The target is a HAD family hydrolase from Actinomycetes, and the chain shown may be just one domain of it. The site combines the exposed edge of a strand near the start of the chain with a neighboring helix and several loops. The binder is an 85-residue minibinder.

Target sequence: MIADRDSDGILTMMMHNNPDKGSPLRGKAMFDEVMGHFGDRVQGIQGIWVCGDNLGGFNEAVRGGASLVSAAKGTWTGRQAARYGLTRARIDEAVPRLDGDFQQVLAAFRR

Starting binder: SFPEFLRYLVPADPNSELVFVFEGFVFPVKKTIENMRTLYRGMELLEENPEVREKGREILRTAPPEEKLEKLMELFREEIKKADQ

Here is the predicted structure of the unmutated complex.
């Protein structure tokens, strides 16, 4: 996992693995290690979804009729953020494909 | 992909803290385009290639703490070079 905490306390996270599909890299443990490393300096989380379980789960929820915000909360990253009280979601970017799915999503999670 | 990754992590915040996480280790990393490219591809290799993943674990077990990150980065650079042949 790669994570970058900016001077405002916003943590940007990038994962290439599929944590919901039995990845050999332990996604939840890595998330908790990053949150433990930065401690109470984390004011929010930003996810960059270009592939994997977060994008796939987002697109599946939207196809099922969820709002973009509701779809983001239901993703793996959205569920991990909620464990840390970051339950308010915002979609900052959603790049569509021709089939109605999104190819890229930037989501933010705050208290 | 890596270009989308750059748009969200490269914006200049001189006070930002970049970390790489692997197998219970959290490594502070100097935020450069080259380091981020190497780590992005390194994460792909760790996910998809069991041999690279085991080599990474061996580095964590055997290298001195202050050398672990650079040895991991060297591993990734070598394996990226092989994959691009």
């Amino acid at each position: 996992m790669i994570a970058d905490r900016d001077s405002d306390g916003i943590l940007t996270m990038m994962m290439h693995n599929n944590p919901d599909k039995g990845s050999p890299l332990r996604g939840k443990a890595m998330f908790d290690e990053v949150m433990g490393h930065f401690g109470d300096r984390v004011q929010g989380i930003q996810g960059i979804w270009v592939c994997g379980d977060n994008l796939g789960g987002f697109n599946e929820a939207v196809r099922g009729g969820a709002s973009l915000v509701s779809a983001a909360k239901g993703t793996w990253t959205g569920r991990q953020a909620a464990r840390y009280g970051l339950t308010r979601a915002r979609i900052d970017e959603a790049v569509p494909r021709l089939d109605g799915d999104f190819q890229q999503v930037l989501a933010a999670f705050r208290r | 992909s890596f270009p989308e990754f750059l748009r969200y992590l490269v914006p200049a915040d001189p006070n930002s803290e970049l970390v790489f996480v692997f197998e219970g280790f959290v490594f502070p990393v100097k935020k450069t385009i080259e380091n981020m490219r190497t780590l992005y591809r390194g994460m792909e290799l760790l996910e998809e290639n069991p041999e690279v993943r085991e080599k990474g674990r061996e580095i964590l077990r055997t290298a001195p703490p202050e050398e672990k990150l650079e040895k991991l980065m060297e591993l990734f650079r070598e394996e990226i070079k092989k994959a691009d042949q």

Nothing here has been measured: the structures and the binding outcomes are all computed predictions. Each round mutates the baseline, meaning the best binder so far, and is judged against it. At the outset, the binder's first strand pairs with target M1, A3 and R5, while its first two helices rest on the surrounding surface.

Problem: Binder V19, in the first strand, makes a backbone hydrogen bond with target A3 and packs against target A3 and F38. Does V19A bind more tightly or more loosely?

Solution: Far more loosely, by prediction. Alanine keeps the backbone bond and the F38 contact but stops packing against A3, and binder E17 loses its salt bridge to target R41. A lone methyl group probably leaves this space underfilled.

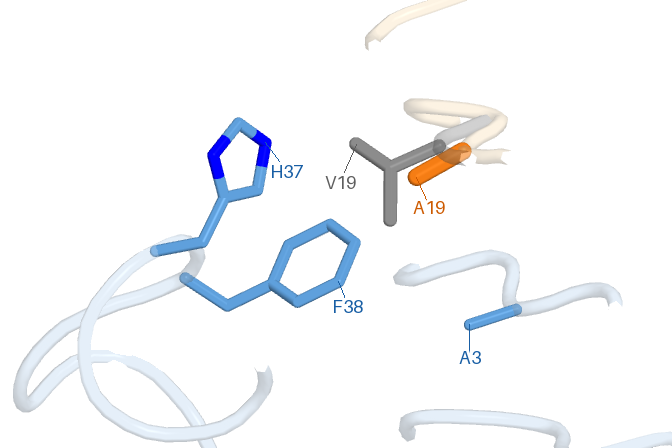
V19A beside target A3, H37 and F38, with the old side chain gray, the new one orange and target residues blue. These views use one predicted model apiece and draw its polar contacts as dashes; the description keeps to bonds found in a majority of the models.

Problem: Binder L18, next along the strand, lies against target I2 and D4. Suppose L18E is introduced. What happens to binding?

Solution: It is expected to weaken greatly, and no reliable bound arrangement emerges. Glutamate probably suits neither neighbor, since it brings a charge to nonpolar I2 and repels acidic D4.

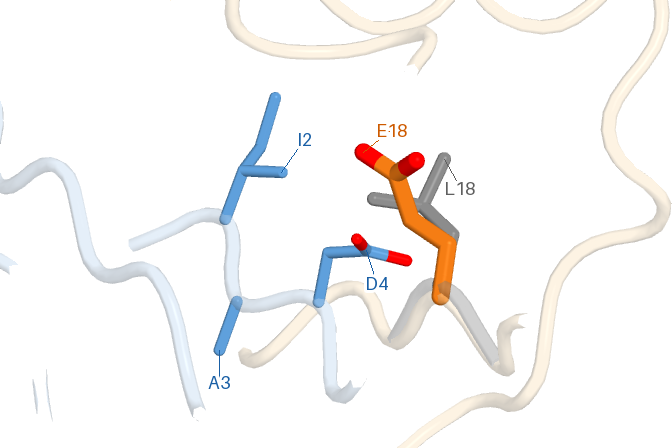
L18E with target I2, A3 and D4.

Problem: Binder V26, in the second strand, rests on E33 and H37 of the target helix. Is V26A worth keeping?

Solution: No, predicted binding declines sharply. Alanine leaves E33 and only grazes H37. The branches of valine likely supply the reach that lets this strand lean on the helix.

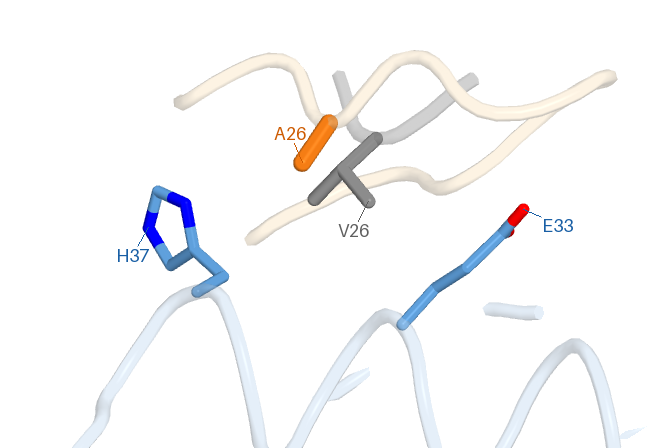
V26A with target E33 and H37.

Problem: Binder E44, in the second helix, packs against target H16. Should E44Q count as a gain in binding?

Solution: No, it is predicted to be neutral, and the baseline stays. Glutamine touches H16 too, which suggests that this contact does not need a negative charge.

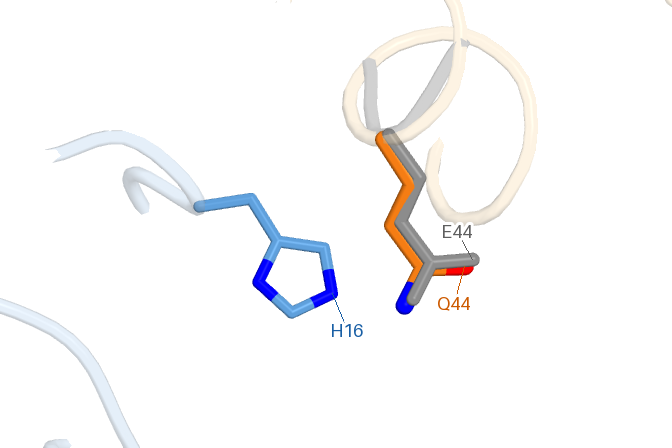
E44Q with target H16.

Problem: This round combines E4W, E17Q and G24L. Binder E4, in the first helix, touches target V50, and loop residue G24 grazes target E33. Binder E17 pairs with the backbone of target R5, hydrogen bonds to H37, packs against F38 and forms a salt bridge with R41. Does the combination damage the interface?

Solution: Yes, modelled binding suffers badly, with no dependable placement of the binder. Glutamine cannot form the salt bridge, tryptophan adds bulk and leucine restricts a loop, but their effects cannot be separated.

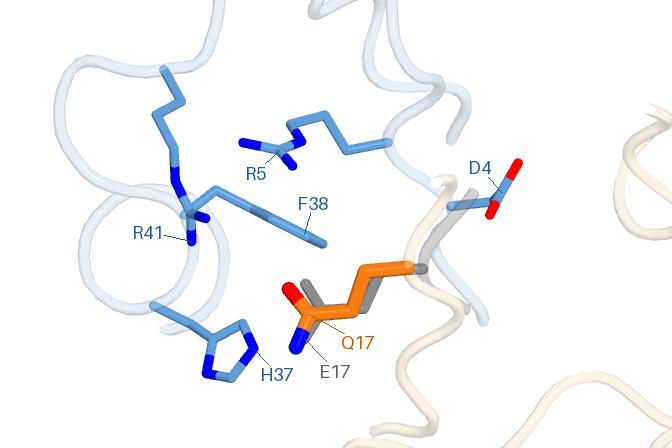
E17Q with target D4, R5, H37, F38 and R41.

Problem: Binder E47, in the second helix, touches target N17 and hydrogen bonds to target S23. What would you expect E47D to do?

Solution: It probably weakens binding. Aspartate turns to target H16, packing and hydrogen bonding there instead. The charge is unchanged, so the likely problem is that a chain one carbon shorter reaches less far into the target loop.

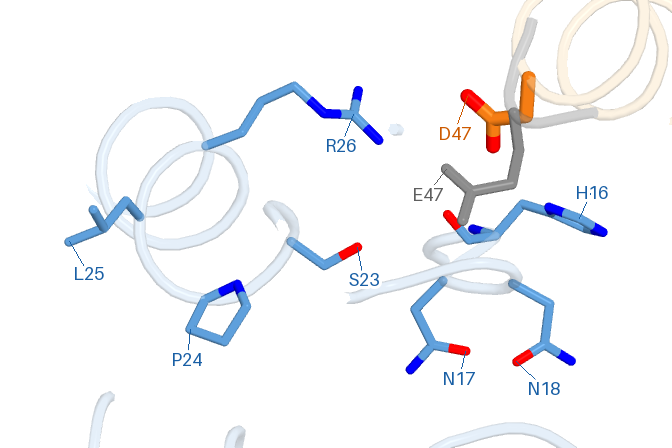
E47D with target H16, N17, N18, S23, P24, L25 and R26.

Problem: Binder K31, in a loop, forms a salt bridge with target D4. Is the K31E variant a tighter or a looser binder?

Solution: The prediction is much looser, and it offers no convincing complex. Reversing the charge likely turns attraction to D4 into repulsion.

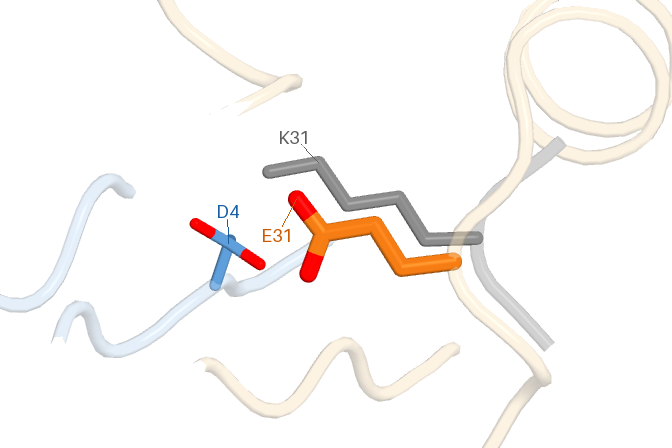
K31E with target D4.

Problem: Return to binder L18 and its contacts with target I2 and D4. What happens if L18M is introduced?

Solution: Binding likely improves, and L18M enters the baseline. Methionine keeps both contacts, while binder V19 now also packs against target H37. A flexible, uncharged chain may let the strand settle more snugly than leucine does, without the charge penalty of glutamate.

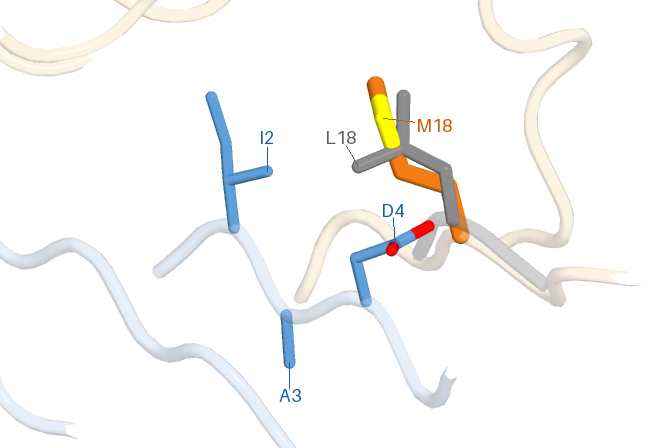
L18M with target I2, A3 and D4.

Problem: Binder V21, in the first strand, bonds to the backbone of target M1 and nestles against target M30, E33 and V34. Would V21R be worth adopting?

Solution: No, computed binding falls steeply and the binder finds no credible position. Although E33 offers an opposite charge, arginine is probably too long and polar for the space beside M30 and V34.

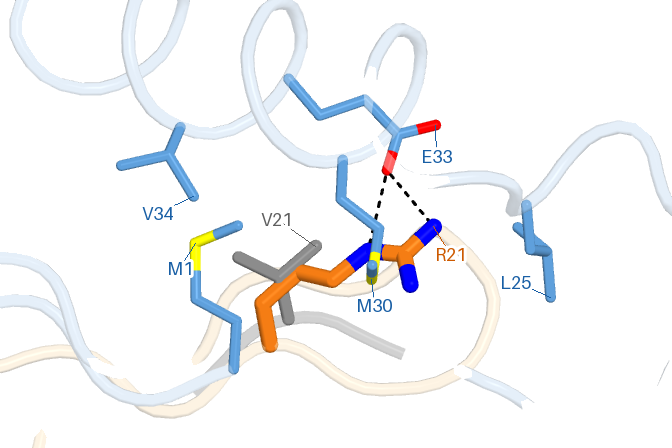
V21R with target M1, L25, M30, E33 and V34.

Problem: Consider V19F, V21W and R57I together. Binder V19 packs against target A3, H37 and F38, and V21 against target M30, E33 and V34. Binder R57, in the third helix, only brushes target P24. Does this variant gain binding?

Solution: No, it is predicted to lose a great deal, and its docking is too uncertain to read. The aromatic rings may crowd the strand away from its partner, though no single mutation can be blamed.

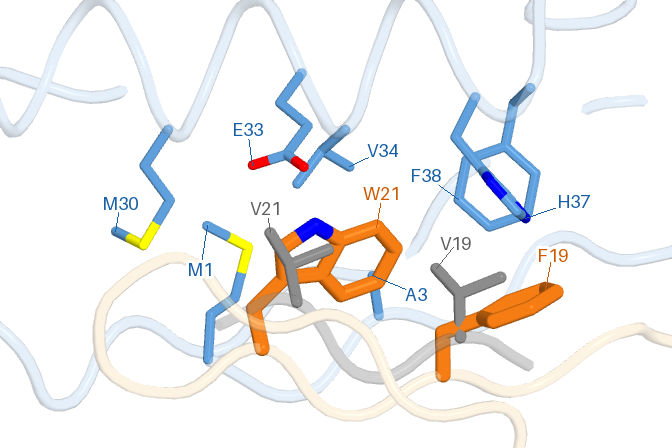
V21W and V19F with target M1, A3, M30, E33, V34, H37 and F38.

Problem: Now take V19L, E44H and R57V. Binder V19 sits against target A3, H37 and F38, E44 meets target H16, and R57 skims target P24. Do these mutations harm the interface?

Solution: Yes, severely, according to the prediction. Leucine keeps the backbone bond but stops packing against A3, histidine still meets H16, and V57 has no lasting contact. Binder L46 and E47 also lose their hold on target L25, N17 and S23. The second helix may have shifted, but which mutation is responsible is unclear.

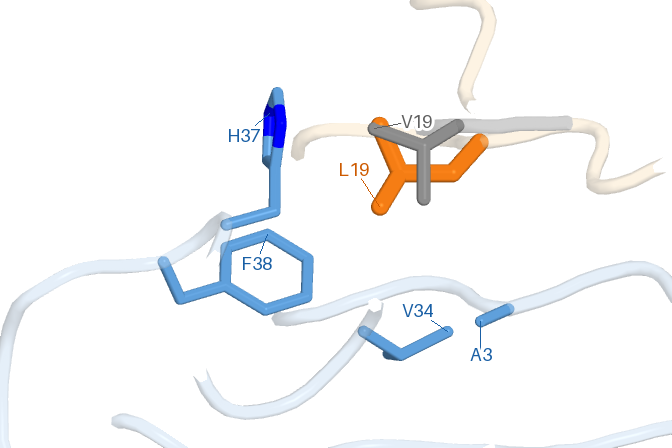
V19L with target A3, V34, H37 and F38.

Problem: This round makes V21I, L39R and L46T. Binder V21 contacts target M30, E33 and V34. In the second helix, L39 rests on target I2 and L46 on target L25. What do you expect of the strength of binding?

Solution: It probably drops a long way. Isoleucine retains the backbone bond to M1 but packs only against V34, arginine scarcely reaches I2, and threonine lets go of L25. Thinner nonpolar packing at all these places is a plausible shared cause.

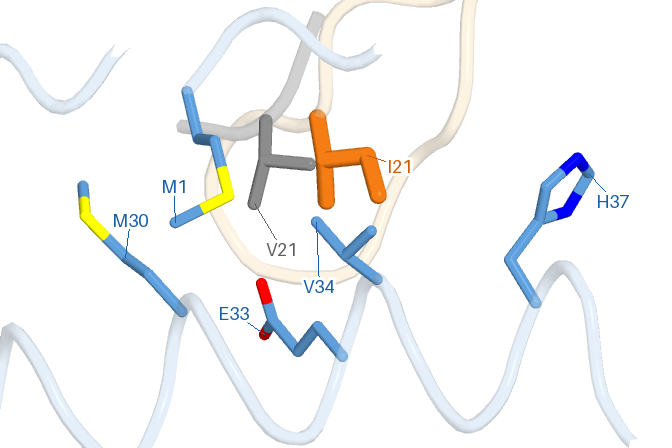
V21I with target M1, M30, E33, V34 and H37.

Problem: Binder M43, in the second helix, lies across target M1, I2 and M14. Does M43P bind more tightly or more loosely than the baseline?

Solution: More loosely, in the model. Proline makes no stable target contact, and nearby binder L46 leaves target L25. Proline removes a long nonpolar chain and cannot donate a helical backbone hydrogen bond, so it likely disturbs both packing and helix shape.

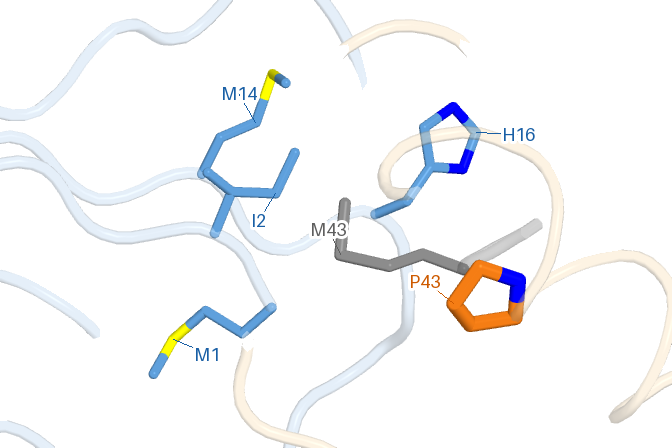
M43P with target M1, I2, M14 and H16.

Problem: Binder D13, in the loop before the first strand, hydrogen bonds to target S7, including its backbone. Suppose it becomes tyrosine, D13Y. How does binding respond?

Solution: It would probably weaken a great deal. Tyrosine lies against target D6 and gives up the S7 bonds, while binder Y8 loses its contacts with target E93 and L106. The compact aspartate seems to pin this loop in a way that a large ring cannot.

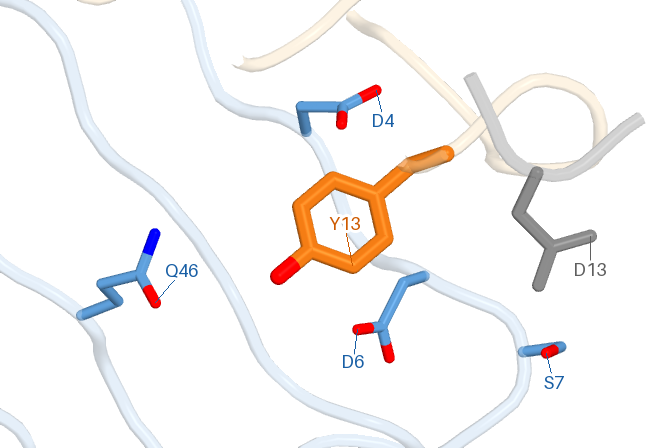
D13Y with target D4, D6, S7 and Q46.

Problem: Next come E4F, R7Y and E44V. In the binder's first helix, E4 touches target V50 and R7 now only grazes target Q104, while in the second E44 meets target H16. Is this set worth keeping?

Solution: Yes, predicted binding improves, and all three join L18M in the baseline. F4 spreads across target I48, V50, Q104 and L106, Y7 makes no steady contact, and V44 stays on H16. Binder E47 trades its bond to target S23 for one to the backbone of target N18. An aromatic ring covering a largely nonpolar patch is an appealing explanation, but E4F is not tested alone.

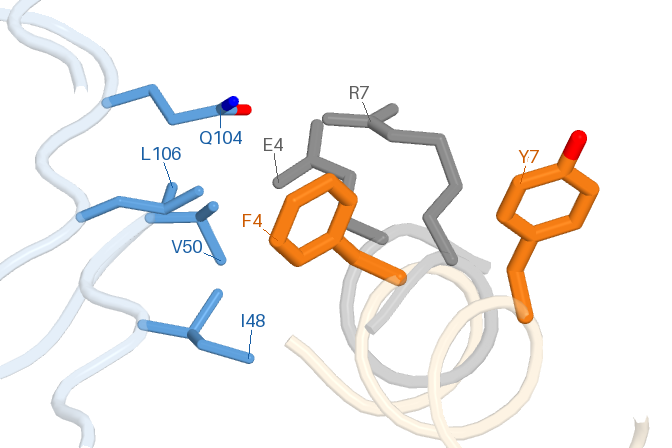
E4F and R7Y with target I48, V50, Q104 and L106.

Problem: Binder F2, at the start of the first helix, has no consistent contact with the target. Should F2I be considered a gain in binding?

Solution: No, the computed effect is neutral, and F2 stays. Isoleucine does not engage the target either. Binder F4 loses target L106 and binder F5 loses target I2, apparently at little cost.

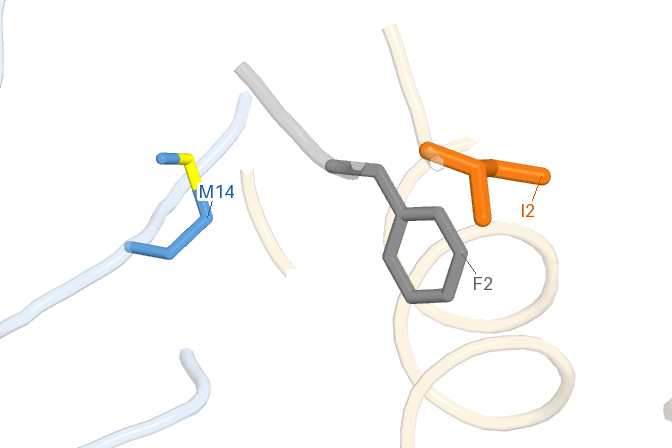
F2I with target M14.

Problem: Binder V19 still packs against target A3, H37 and F38. Does V19L, this time on its own, damage the interface?

Solution: Yes, binding likely suffers. Leucine again keeps the backbone bond, H37 and F38 but loses the packing against A3, and binder F22 leaves target L25. Since both alanine and leucine give up that A3 packing, the position seems to need valine's size and its branching close to the backbone.

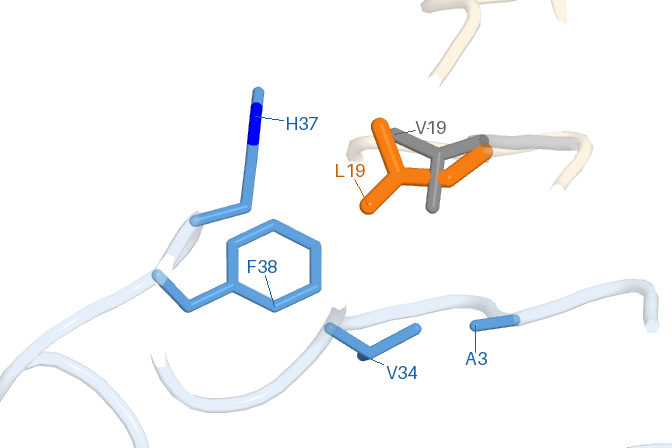
V19L with target A3, V34, H37 and F38.

Problem: Consider F2W, E23Y and E48K. Binder F2 and loop residue E23 have no steady target partners. Binder E48, in the second helix, hydrogen bonds to target H16 and N18. What, if anything, should this set do to binding?

Solution: It is expected to weaken it greatly. W2 stays clear of the target, Y23 packs against and hydrogen bonds to target D20, and K48 makes no lasting contact. The lost E48 bonds may outweigh the new tyrosine contact, although this round cannot isolate that effect.

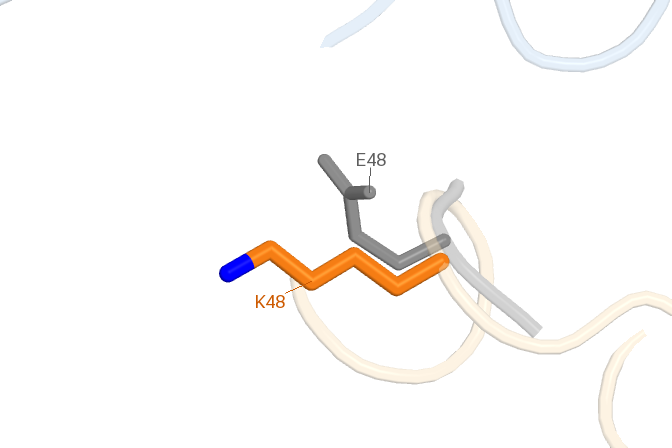
E48K with the old binder laid onto the new pose, where no target residue is close enough to be drawn.

Problem: Take E17D, E47D and E48P together. Binder E17 forms salt bridges with target R5 and R41. Binder E47 lies along the target loop, bonding to the backbones of N18 and L25, and E48 bonds to target H16 and N18. Is binding tighter or looser?

Solution: Far looser, by prediction. D17 keeps R5 but misses R41, D47 retreats to H16 and N17, and P48 loses touch with the target. Shorter reach probably matters, as it seems to for E47D alone, and proline may also distort the helix. The share of each is unknown.

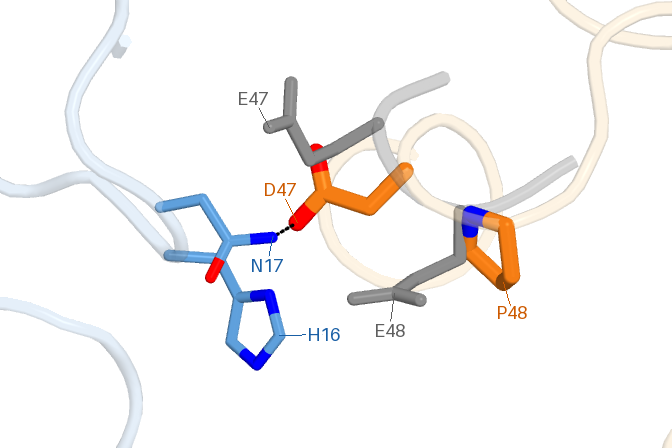
E47D and E48P with target H16 and N17, the old binder laid onto the new pose.

The best design overall carries E4F, R7Y, L18M and E44V. It is predicted to bind far better than the starting binder, and its interface is modelled with confidence.

Final binder: SFPFFLYYLVPADPNSEMVFVFEGFVFPVKKTIENMRTLYRGMVLLEENPEVREKGREILRTAPPEEKLEKLMELFREEIKKADQ

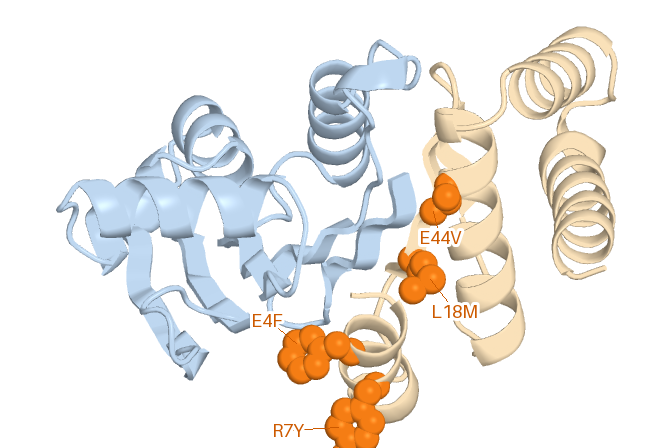
The whole final complex, with the target pale blue, the binder pale orange and the side chains that differ from the start as orange spheres.

The predictions favor a binder whose strand pairs with target M1, A3 and R5 and carries closely fitted side chains. That means methionine at binder position 18, against target I2 and D4, and valines at 19, 21 and 26, against the target helix. Around this core, they favor nonpolar cover: binder M43 over target M1 and M14 and, on the evidence of combined mutations, L39 on target I2, L46 on target L25 and F4 on the patch around target I48, V50 and L106.

The favored polar contacts depend on charge and reach. Binder K31 answers target D4, D13 holds target S7, and the full length of E47 extends into the target loop around N18 and L25. Glutamates at binder 17, facing target R5 and R41, and at 48, facing target H16 and N18, also look worth preserving, though neither is changed alone. Binder positions 2 and 44 appear more forgiving. The predictions argue against acidic side chains at binder 18 or 31, shrinking or enlarging the interface valines, a bulky ring at 13, shortened glutamates and proline in the second helix.